Scientist: The target is TusC, a sulfurtransferase complex subunit from Gilvimarinus: MRDILCISRHSPQSGLLAKEALDTVLAGATFDQSISLLLMDEGVWQACAPLGTELSAFKDLSKNLNVLALYGVDTIYIHANSLKARGLNAHELSSGNTTLLDQADTQALMRDHQHIFSF

The starting binder is an antibody Fv with heavy and light variable domains: VH: QVQLQQSGPELVRPGVSVKISCKGSGHTFPVYYIHWVRQSHVKSLEWIGVIESSDGDTNYNQRFKGKATMTVDKSSSTAYLELARLTSEDSAIYYCSRDGNGYVFGMEYWGQGTTLTVSS VL: DIMLTQSPLSLPVSLGDQASISCRSSQGLLNRFGQNLLEWYLQKPGQSPKLLIYKASNRASGVPDRFSGSGSGTDFILKISRVEAEDLGVYYCFQIREYPFTFGGGTKLEIK

The predicted pose of the binder on its target:
């Protein structure tokens, strides 16, 4: 049983929730907490860096997602149906440490954590 | 470690069908993609198609439509390639491969290959 | 279909040399996210292919840093800074920009 799952549901362009979720995961990992990150809904855009969109918001989040492994967060979970619903192809993801989950496995991930925080 | 074990070599007559298996083991992700690739002296490496582990969704190289059928059994972690109406031009080594941890469609893991020989 | 043309077809080298292998695509491989969807594979004699480089310039896990990929759009290069005996074999480029995915014809790296 893992401890904390953070679910991030918003694109980098839609306010501060994407950054707040990532900051929470980084803070927890820095203090050796068992913490996981799931991107779903509009949050799957965080794993992409569209050409010509805003460079700093997408690039900053993409850069920080890539460093999670240094703090013991070996993978970023991504809800596969959220990608499909948005016309995003799995090979378009920018992060190298992702794990795609179907609906059943997403539910299993949630059951495997004691605490869930949704952003 | 992900490992892909393919079924053994096949020696068959023209006109029959064969079914090649590709069984995965080791650490796995819930959604992954199995590619099928063949290698012959004439055409070197050719991509046949890809199948998604979760729902069996496929994309075929048009050159192999009607020739190749890909399926997956998620419960046994086994992918299958069926080849129909074989001719000598289908003689090749057939590989399965799958994406690596965290990078989709990079064929990081490969089976050992299945040699198919079609002769009269 | 996107055609990938590799050159040279054969590249004889001495151990310790730098080697460069070119892959040219009939269409651009840059996607809407600014990624060049080209991969490099090595097939050693008697073995299955092995992924070396993805998205034109990223080394796959366990690949030595003497391998580097570069290029954009239609022109791509794989470089080996100091060839070792374990680097010998046939190198293939492969595109995943659009279906059907396609391989280059291969470049054989061999000892002079």
């Amino acid at each position: 049983m893992r401890d904390i799952l953070c679910i991030s549901r918003h694109s980098p362009q839609s306010g501060l929730l994407a950054k707040e979720a990532l900051d929470t995961v980084l803070a927890g990992a820095t203090f050796d907490q068992s913490i996981s990150l799931l991107l779903m809904d509009e949050g799957v855009w965080q794993a992409c860096a569209p050409l010509g969109t805003e460079l700093s918001a997408f690039k900053d989040l993409s850069k920080n997602l890539n460093v999670l492994a240094l703090y013991g967060v070996d993978t970023i979970y991504i809800h596969a149906n959220s990608l499909k619903a948005r016309g995003l192809n799995a090979h378009e993801l920018s992060s190298g440490n992702t794990t795609l989950l179907d609906q059943a496995d997403t539910q299993a991930l949630m059951r495997d954590h004691q605490h869930i925080f949704s952003f | 470690q992900v490992q892909l074990q393919q079924s053994g070599p096949e020696l068959v007559r023209p006109g029959v069908s064969v079914k090649i298996s590709c069984k995965g083991s080791g650490h796995t992700f819930p959604v992954y993609y199995i590619h099928w690739v063949r290698q012959s002296h004439v055409k070197s490496l050719e991509w046949i198609g890809v199948i998604e582990s979760s729902d069996g969704d496929t994309n075929y190289n048009q050159r192999f439509k009607g020739k190749a059928t890909m399926t997956v059994d998620k419960s046994s972690s086994t992918a299958y390639l069926e080849l129909a109406r074989l001719t000598s031009e289908d003689s090749a080594i057939y590989y399965c491969s799958r994406d690596g941890n965290g990078y989709v469609f990079g064929m990081e893991y490969w089976g050992q290959g299945t040699t198919l020989t079609v002769s009269s | 279909d996107i055609m990938l043309t590799q050159s040279p077809l054969s590249l004889p080298v001495s151990l310790g040399d730098q080697a460069s292998i070119s892959c040219r695509s009939s269409q651009g491989l840059l996607n809407r996210f600014g990624q060049n969807l080209l991969e490099w594979y090595l097939q050693k004699p008697g073995q299955s292919p092995k992924l070396l480089i993805y998205k034109a310039s990223n080394r796959a896990s366990g690949v030595p840093d003497r391998f580097s990929g570069s290029g954009s759009g239609t022109d791509f290069i794989l470089k080996i800074s100091r060839v070792e005996a374990e680097d010998l074999g046939v190198y293939y480029c492969f595109q995943i920009r659009e279906y059907p995915f396609t391989f280059g014809g291969g470049t054989k790296l061999e000892i002079k």

Where do they meet?

Colleague: The heavy chain lies along the target's strand from Thr98 to Leu101 and reaches nearby Lys84, Ala90, Asp102 and Asp105. The light chain covers Trp45, the loop from Cys48 to Leu51, and the region around Glu92. All structures and binding effects here are inferred by computation, not observed. Numbering runs sequentially along each chain, and residues not marked heavy or light are the target's.

Scientist: What does the first step, heavy p.Glu52Met, do?

Colleague: It is predicted to be severely damaging. Heavy Glu52, in CDR-H2, forms a salt bridge with Lys84, and with methionine the antibody has no reliable placement. Methionine has similar reach but no charge, so the lost pairing is the likely cause.

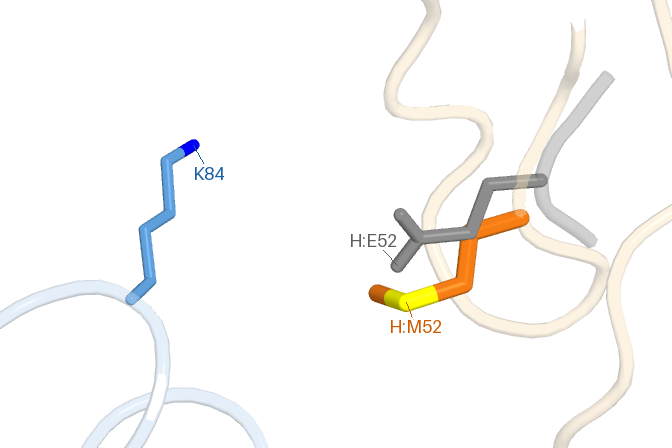
Heavy p.Glu52Met beside target Lys84, with the old side chain in gray, the new one in orange and the target in blue. In every panel, a dashed line is a polar contact in that particular model; some don't hold up in repeat predictions, and the text doesn't count them.

Scientist: And light p.Arg32Tyr, in CDR-L1?

Colleague: That replacement is also predicted to be highly damaging. Light Arg32 forms a salt bridge with Glu92, a hydrogen bond to the Gly87 backbone, and a backbone-to-backbone bond with Leu51. The tyrosine variant's position is uncertain. A neutral, rigid ring probably cannot stand in for a flexible, charged side chain with several hydrogen-bond donors.

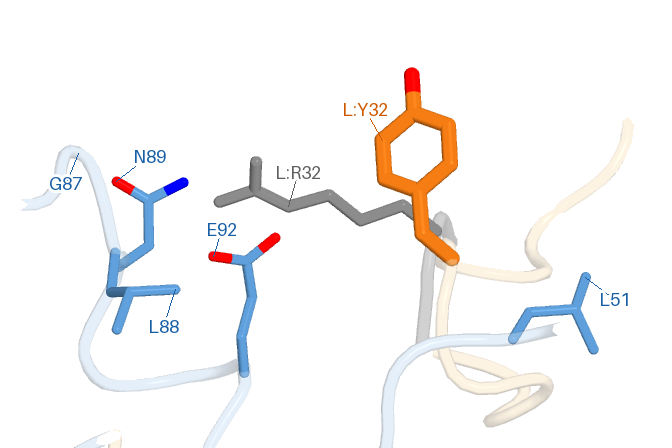
Light p.Arg32Tyr, overlaid on the earlier pose, near target Leu51, Gly87 and Glu92.

Scientist: What about its neighbor, with light p.Phe33Ile?

Colleague: Isoleucine is predicted to be very damaging there. Light Phe33 nestles among Trp45, Cys48, Ala49, Pro50, Leu88 and Glu92, whereas the variant has no dependable binding mode. Both residues are hydrophobic, which suggests that this largely nonpolar patch needs the ring's size and flat shape.

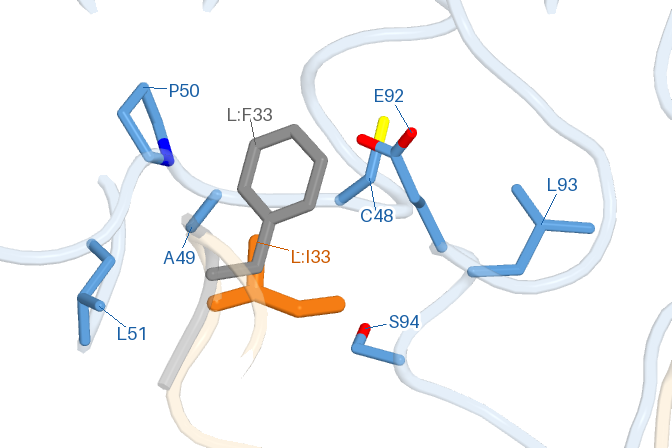
Light p.Phe33Ile with target Cys48 to Leu51 and Glu92 to Ser94.

Scientist: How does heavy p.Phe29Ser/p.Tyr33Trp fare with light p.Arg32Lys?

Colleague: The combination is predicted to be strongly damaging. In the starting design, heavy Phe29 rests against Thr99, heavy Tyr33 against Ala90, and light Arg32 bridges to Glu92. The variant cannot be placed with confidence. Tryptophan adds bulk, and lysine keeps the charge without arginine's spread of donors, but no single replacement can be blamed.

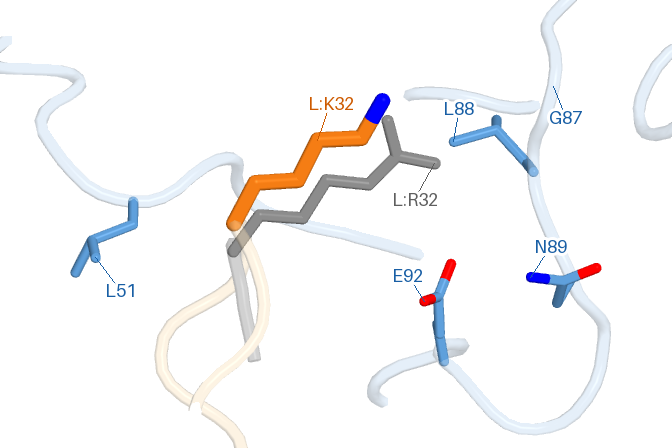
Light p.Arg32Lys near target Leu51, Gly87 and Glu92.

Scientist: What happens with heavy p.Val104Met, in CDR-H3?

Colleague: It is predicted to be damaging by a wide margin. Heavy Val104 only grazes His91, yet methionine leaves the docking unresolved. So small a contact does not explain the result, though a longer side chain might crowd the interface or disturb the loop.

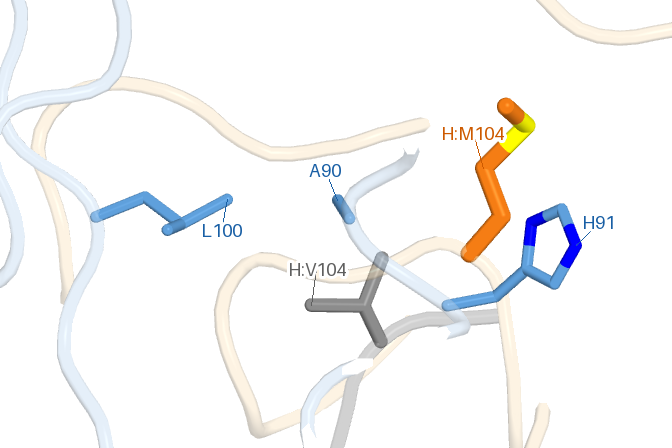
Heavy p.Val104Met, overlaid on the earlier pose, near target Ala90, His91 and Leu100.

Scientist: And heavy p.Pro30Lys/p.Ile34Val/p.Val104Pro?

Colleague: This set is predicted to be strongly advantageous, and it becomes the working design. In CDR-H1, heavy Pro30 lies against Thr99, Leu101 and Asp105, while its lysine successor only brushes Thr99, Leu100 and Asp105. Heavy position 34 has no lasting target contact either way. Heavy Pro104 sits against Leu93, where valine merely grazed His91. Light Leu37 gains contact with His91, and light Phe33 loses Pro50.

Proline may steady CDR-H3, and lysine may suit the acidic surface near Asp105, but the credit belongs to the set as a whole.

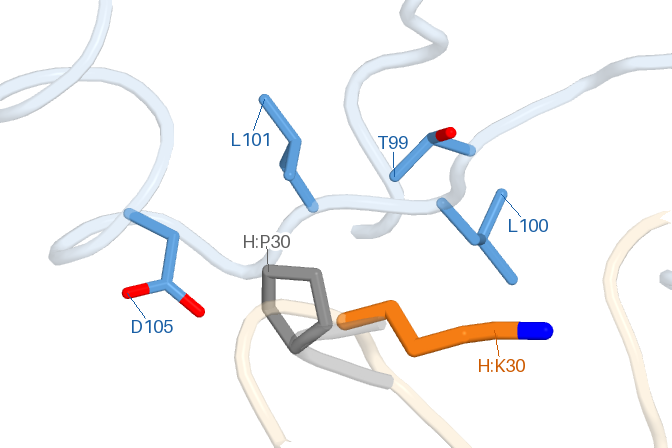
Heavy p.Pro30Lys beside target Thr99, Leu100, Leu101 and Asp105.

Scientist: From there, what about heavy p.Val31Asp/p.Asn101Glu with light p.Phe33Ile?

Colleague: That step is predicted to be severely damaging. Heavy Val31 shares a backbone hydrogen bond with Leu100 and presses against Leu100 through Asp102, while heavy Asn101 skims Asn97 through Thr99. The variant has no trustworthy arrangement. Aspartate would put negative charge near leucines and Asp102, but losing the light Phe33 ring could suffice, judging from its earlier replacement alone.

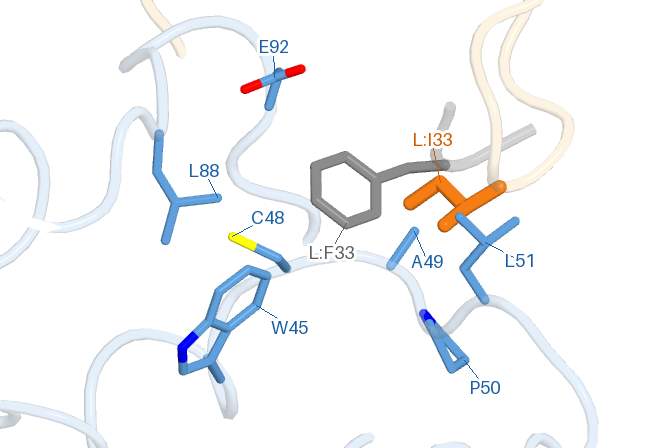
Light p.Phe33Ile, overlaid on the earlier pose, among target Trp45, Cys48 to Leu51, Leu88 and Glu92.

Scientist: What does light p.Arg32Ile do?

Colleague: It too is predicted to be highly damaging. The Glu92 salt bridge and the Gly87 hydrogen bond disappear, and light Ile32 makes a backbone bond with Leu51. Light Asn31 picks up a hydrogen bond to Glu92 and light Phe33 regains Pro50, apparently without compensating. As with tyrosine, the missing guanidinium group is the likely problem.

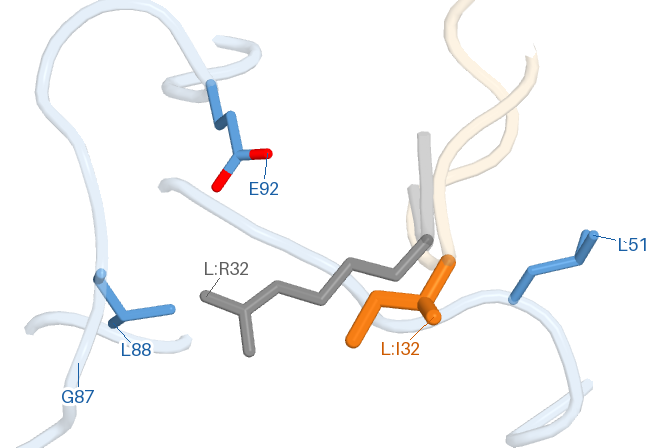
Light p.Arg32Ile near target Leu51, Gly87, Leu88 and Glu92.

Scientist: Suppose heavy p.Val31Ile/p.Asp55Glu comes with light p.Phe33Lys?

Colleague: Together they are predicted to be very damaging. The working design has heavy Val31 against the strand, heavy Asp55 paired with Lys84, and light Phe33 in its patch, but the variant's placement is unreliable. The heavy replacements keep their chemistry while growing slightly. Putting a charge where the ring was looks more disruptive, although this step cannot separate them.

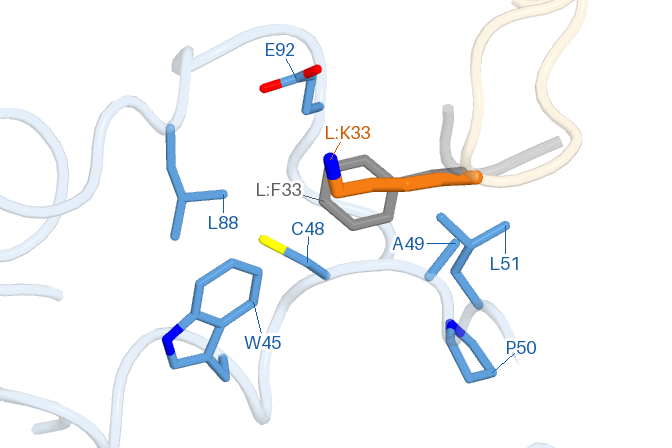
Light p.Phe33Lys, overlaid on the earlier pose, among target Trp45, Cys48 to Leu51, Leu88 and Glu92.

Scientist: What about heavy p.Phe29Ser by itself?

Colleague: Serine is predicted to be clearly advantageous, and it joins the working design. Heavy Phe29 by now lies against Leu101, Asp105 and Ala108, whereas serine only skirts Thr99, Leu101 and Asp105. Light Phe33 recovers Pro50. Reduced contact does not itself explain a gain, but a small polar residue may let the loop settle more comfortably beside Asp105. The earlier combination containing this serine may therefore have suffered from its other replacements, though the background differs.

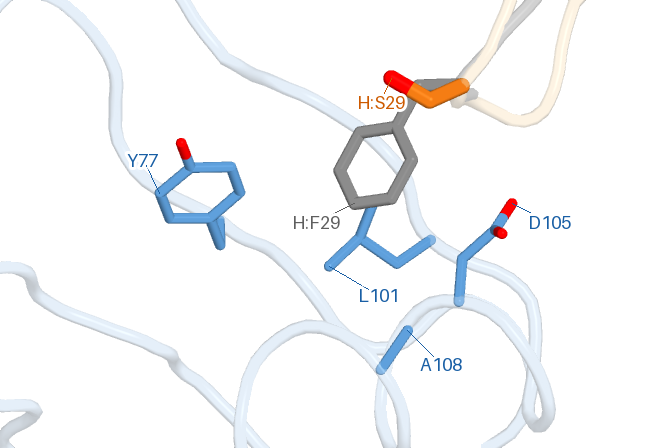
Heavy p.Phe29Ser near target Tyr77, Leu101, Asp105 and Ala108.

Scientist: And heavy p.Tyr33Arg with light p.Phe33Leu/p.Tyr54Ile?

Colleague: This is predicted to be severely damaging. It removes the rings of heavy Tyr33 at Ala90, light Phe33 in its patch, and the framework's light Tyr54, which just reaches Ser95. No convincing complex emerges. The effects are inseparable, but they fit the idea that an aliphatic residue cannot replace light Phe33.

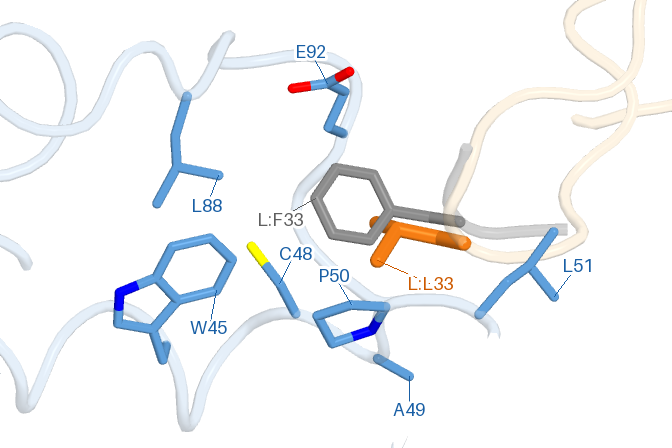
Light p.Phe33Leu, overlaid on the earlier pose, among target Trp45, Cys48 to Leu51, Leu88 and Glu92.

Scientist: How does heavy p.Ser29His/p.Lys30Leu/p.Glu52Asp compare?

Colleague: It is predicted to be damaging, though less drastically. Heavy His29 loses serine's faint contacts. Heavy Leu30 leans on Thr99, giving up lysine's charge and its slight contacts with Leu100, Leu101 and Asp105. Heavy Asp52 keeps the Lys84 salt bridge. The cost could come from the altered CDR-H1 or from the shorter acid's geometry.

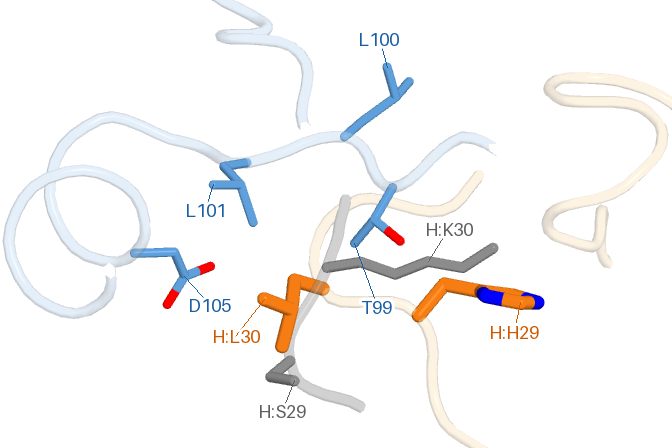
Heavy p.Ser29His/p.Lys30Leu beside target Thr99, Leu100, Leu101 and Asp105.

Scientist: What of heavy p.Pro104Gln with light p.Gln35Asn/p.Leu37Val?

Colleague: That combination is predicted to be plainly damaging. Heavy Gln104 keeps proline's contact with Leu93 but trades Ala90 for Leu100. The shorter light Asn35 loses glutamine's contact and hydrogen bond with Glu92, and light Val37 no longer reaches His91. Hydrogen bonds from heavy Asn101 to Thr98 and from light Lys55 to His91 also vanish. Shorter side chains and a more flexible CDR-H3 may both contribute.

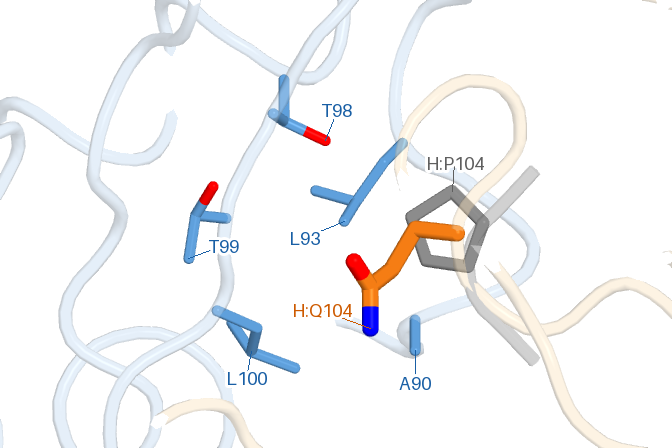
Heavy p.Pro104Gln near target Ala90, Leu93 and Thr98 to Leu100.

Scientist: And heavy p.Asp55Lys?

Colleague: The charge reversal is predicted to be strongly damaging. A salt bridge with Lys84 gives way to two positive charges close together, and heavy Glu52 loses its own bridge. Heavy Asp57 pairs with Lys84 instead and heavy Ser54 contacts Asp102, but these seem insufficient to offset the repulsion.

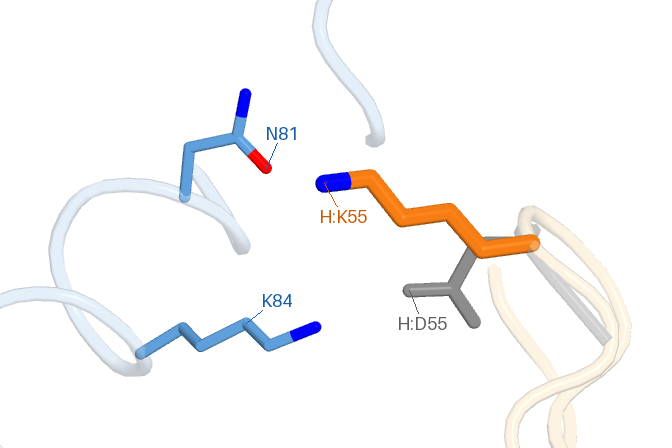
Heavy p.Asp55Lys beside target Asn81 and Lys84.

Scientist: Which design comes out best overall?

Colleague: The one carrying heavy p.Phe29Ser/p.Pro30Lys/p.Ile34Val/p.Val104Pro, with the light chain unchanged. It is predicted to be far better than the start, with a confidently modelled interface: VH: QVQLQQSGPELVRPGVSVKISCKGSGHTSKVYYVHWVRQSHVKSLEWIGVIESSDGDTNYNQRFKGKATMTVDKSSSTAYLELARLTSEDSAIYYCSRDGNGYPFGMEYWGQGTTLTVSS VL: DIMLTQSPLSLPVSLGDQASISCRSSQGLLNRFGQNLLEWYLQKPGQSPKLLIYKASNRASGVPDRFSGSGSGTDFILKISRVEAEDLGVYYCFQIREYPFTFGGGTKLEIK

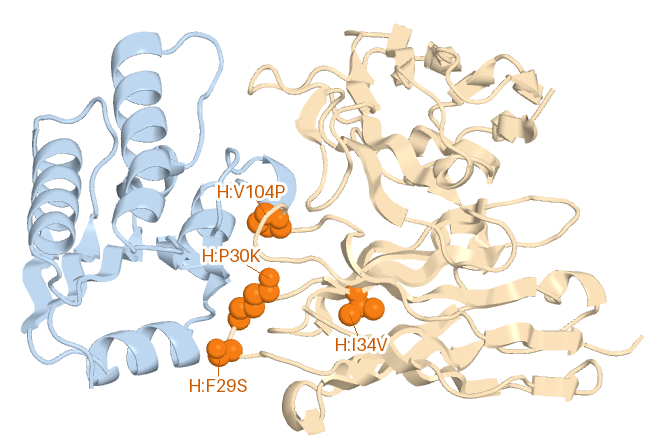
The final complex, with the target in pale blue, the binder in pale orange and side chains differing from the start as orange spheres.

Scientist: So what does this target want from a binder?

Colleague: The predictions favor an aromatic ring at light 33 for the patch around Trp45 and Leu88, arginine at light 32 for Glu92 and Gly87, and acids at heavy 52 and 55 for Lys84. They favor small, polar serine at heavy 29 and, as a set, heavy Lys30, Val34 and Pro104.

Supporting contacts, not tested individually, include heavy Val31 and Asn101 bonding to the strand's backbone, heavy Lys74 pairing with Asp102 and Asp105, and light Gln35 and Lys55 bonding to the backbone from His91 to Leu93. Heavy Tyr33 and Phe105 and light Leu37 and Ile96 supply nonpolar surface around Ala90 and His91.

The predictions argue against removing the light Phe33 ring or the light Arg32 guanidinium, neutralizing or reversing the charges facing Lys84, and putting a long, flexible side chain at heavy 104.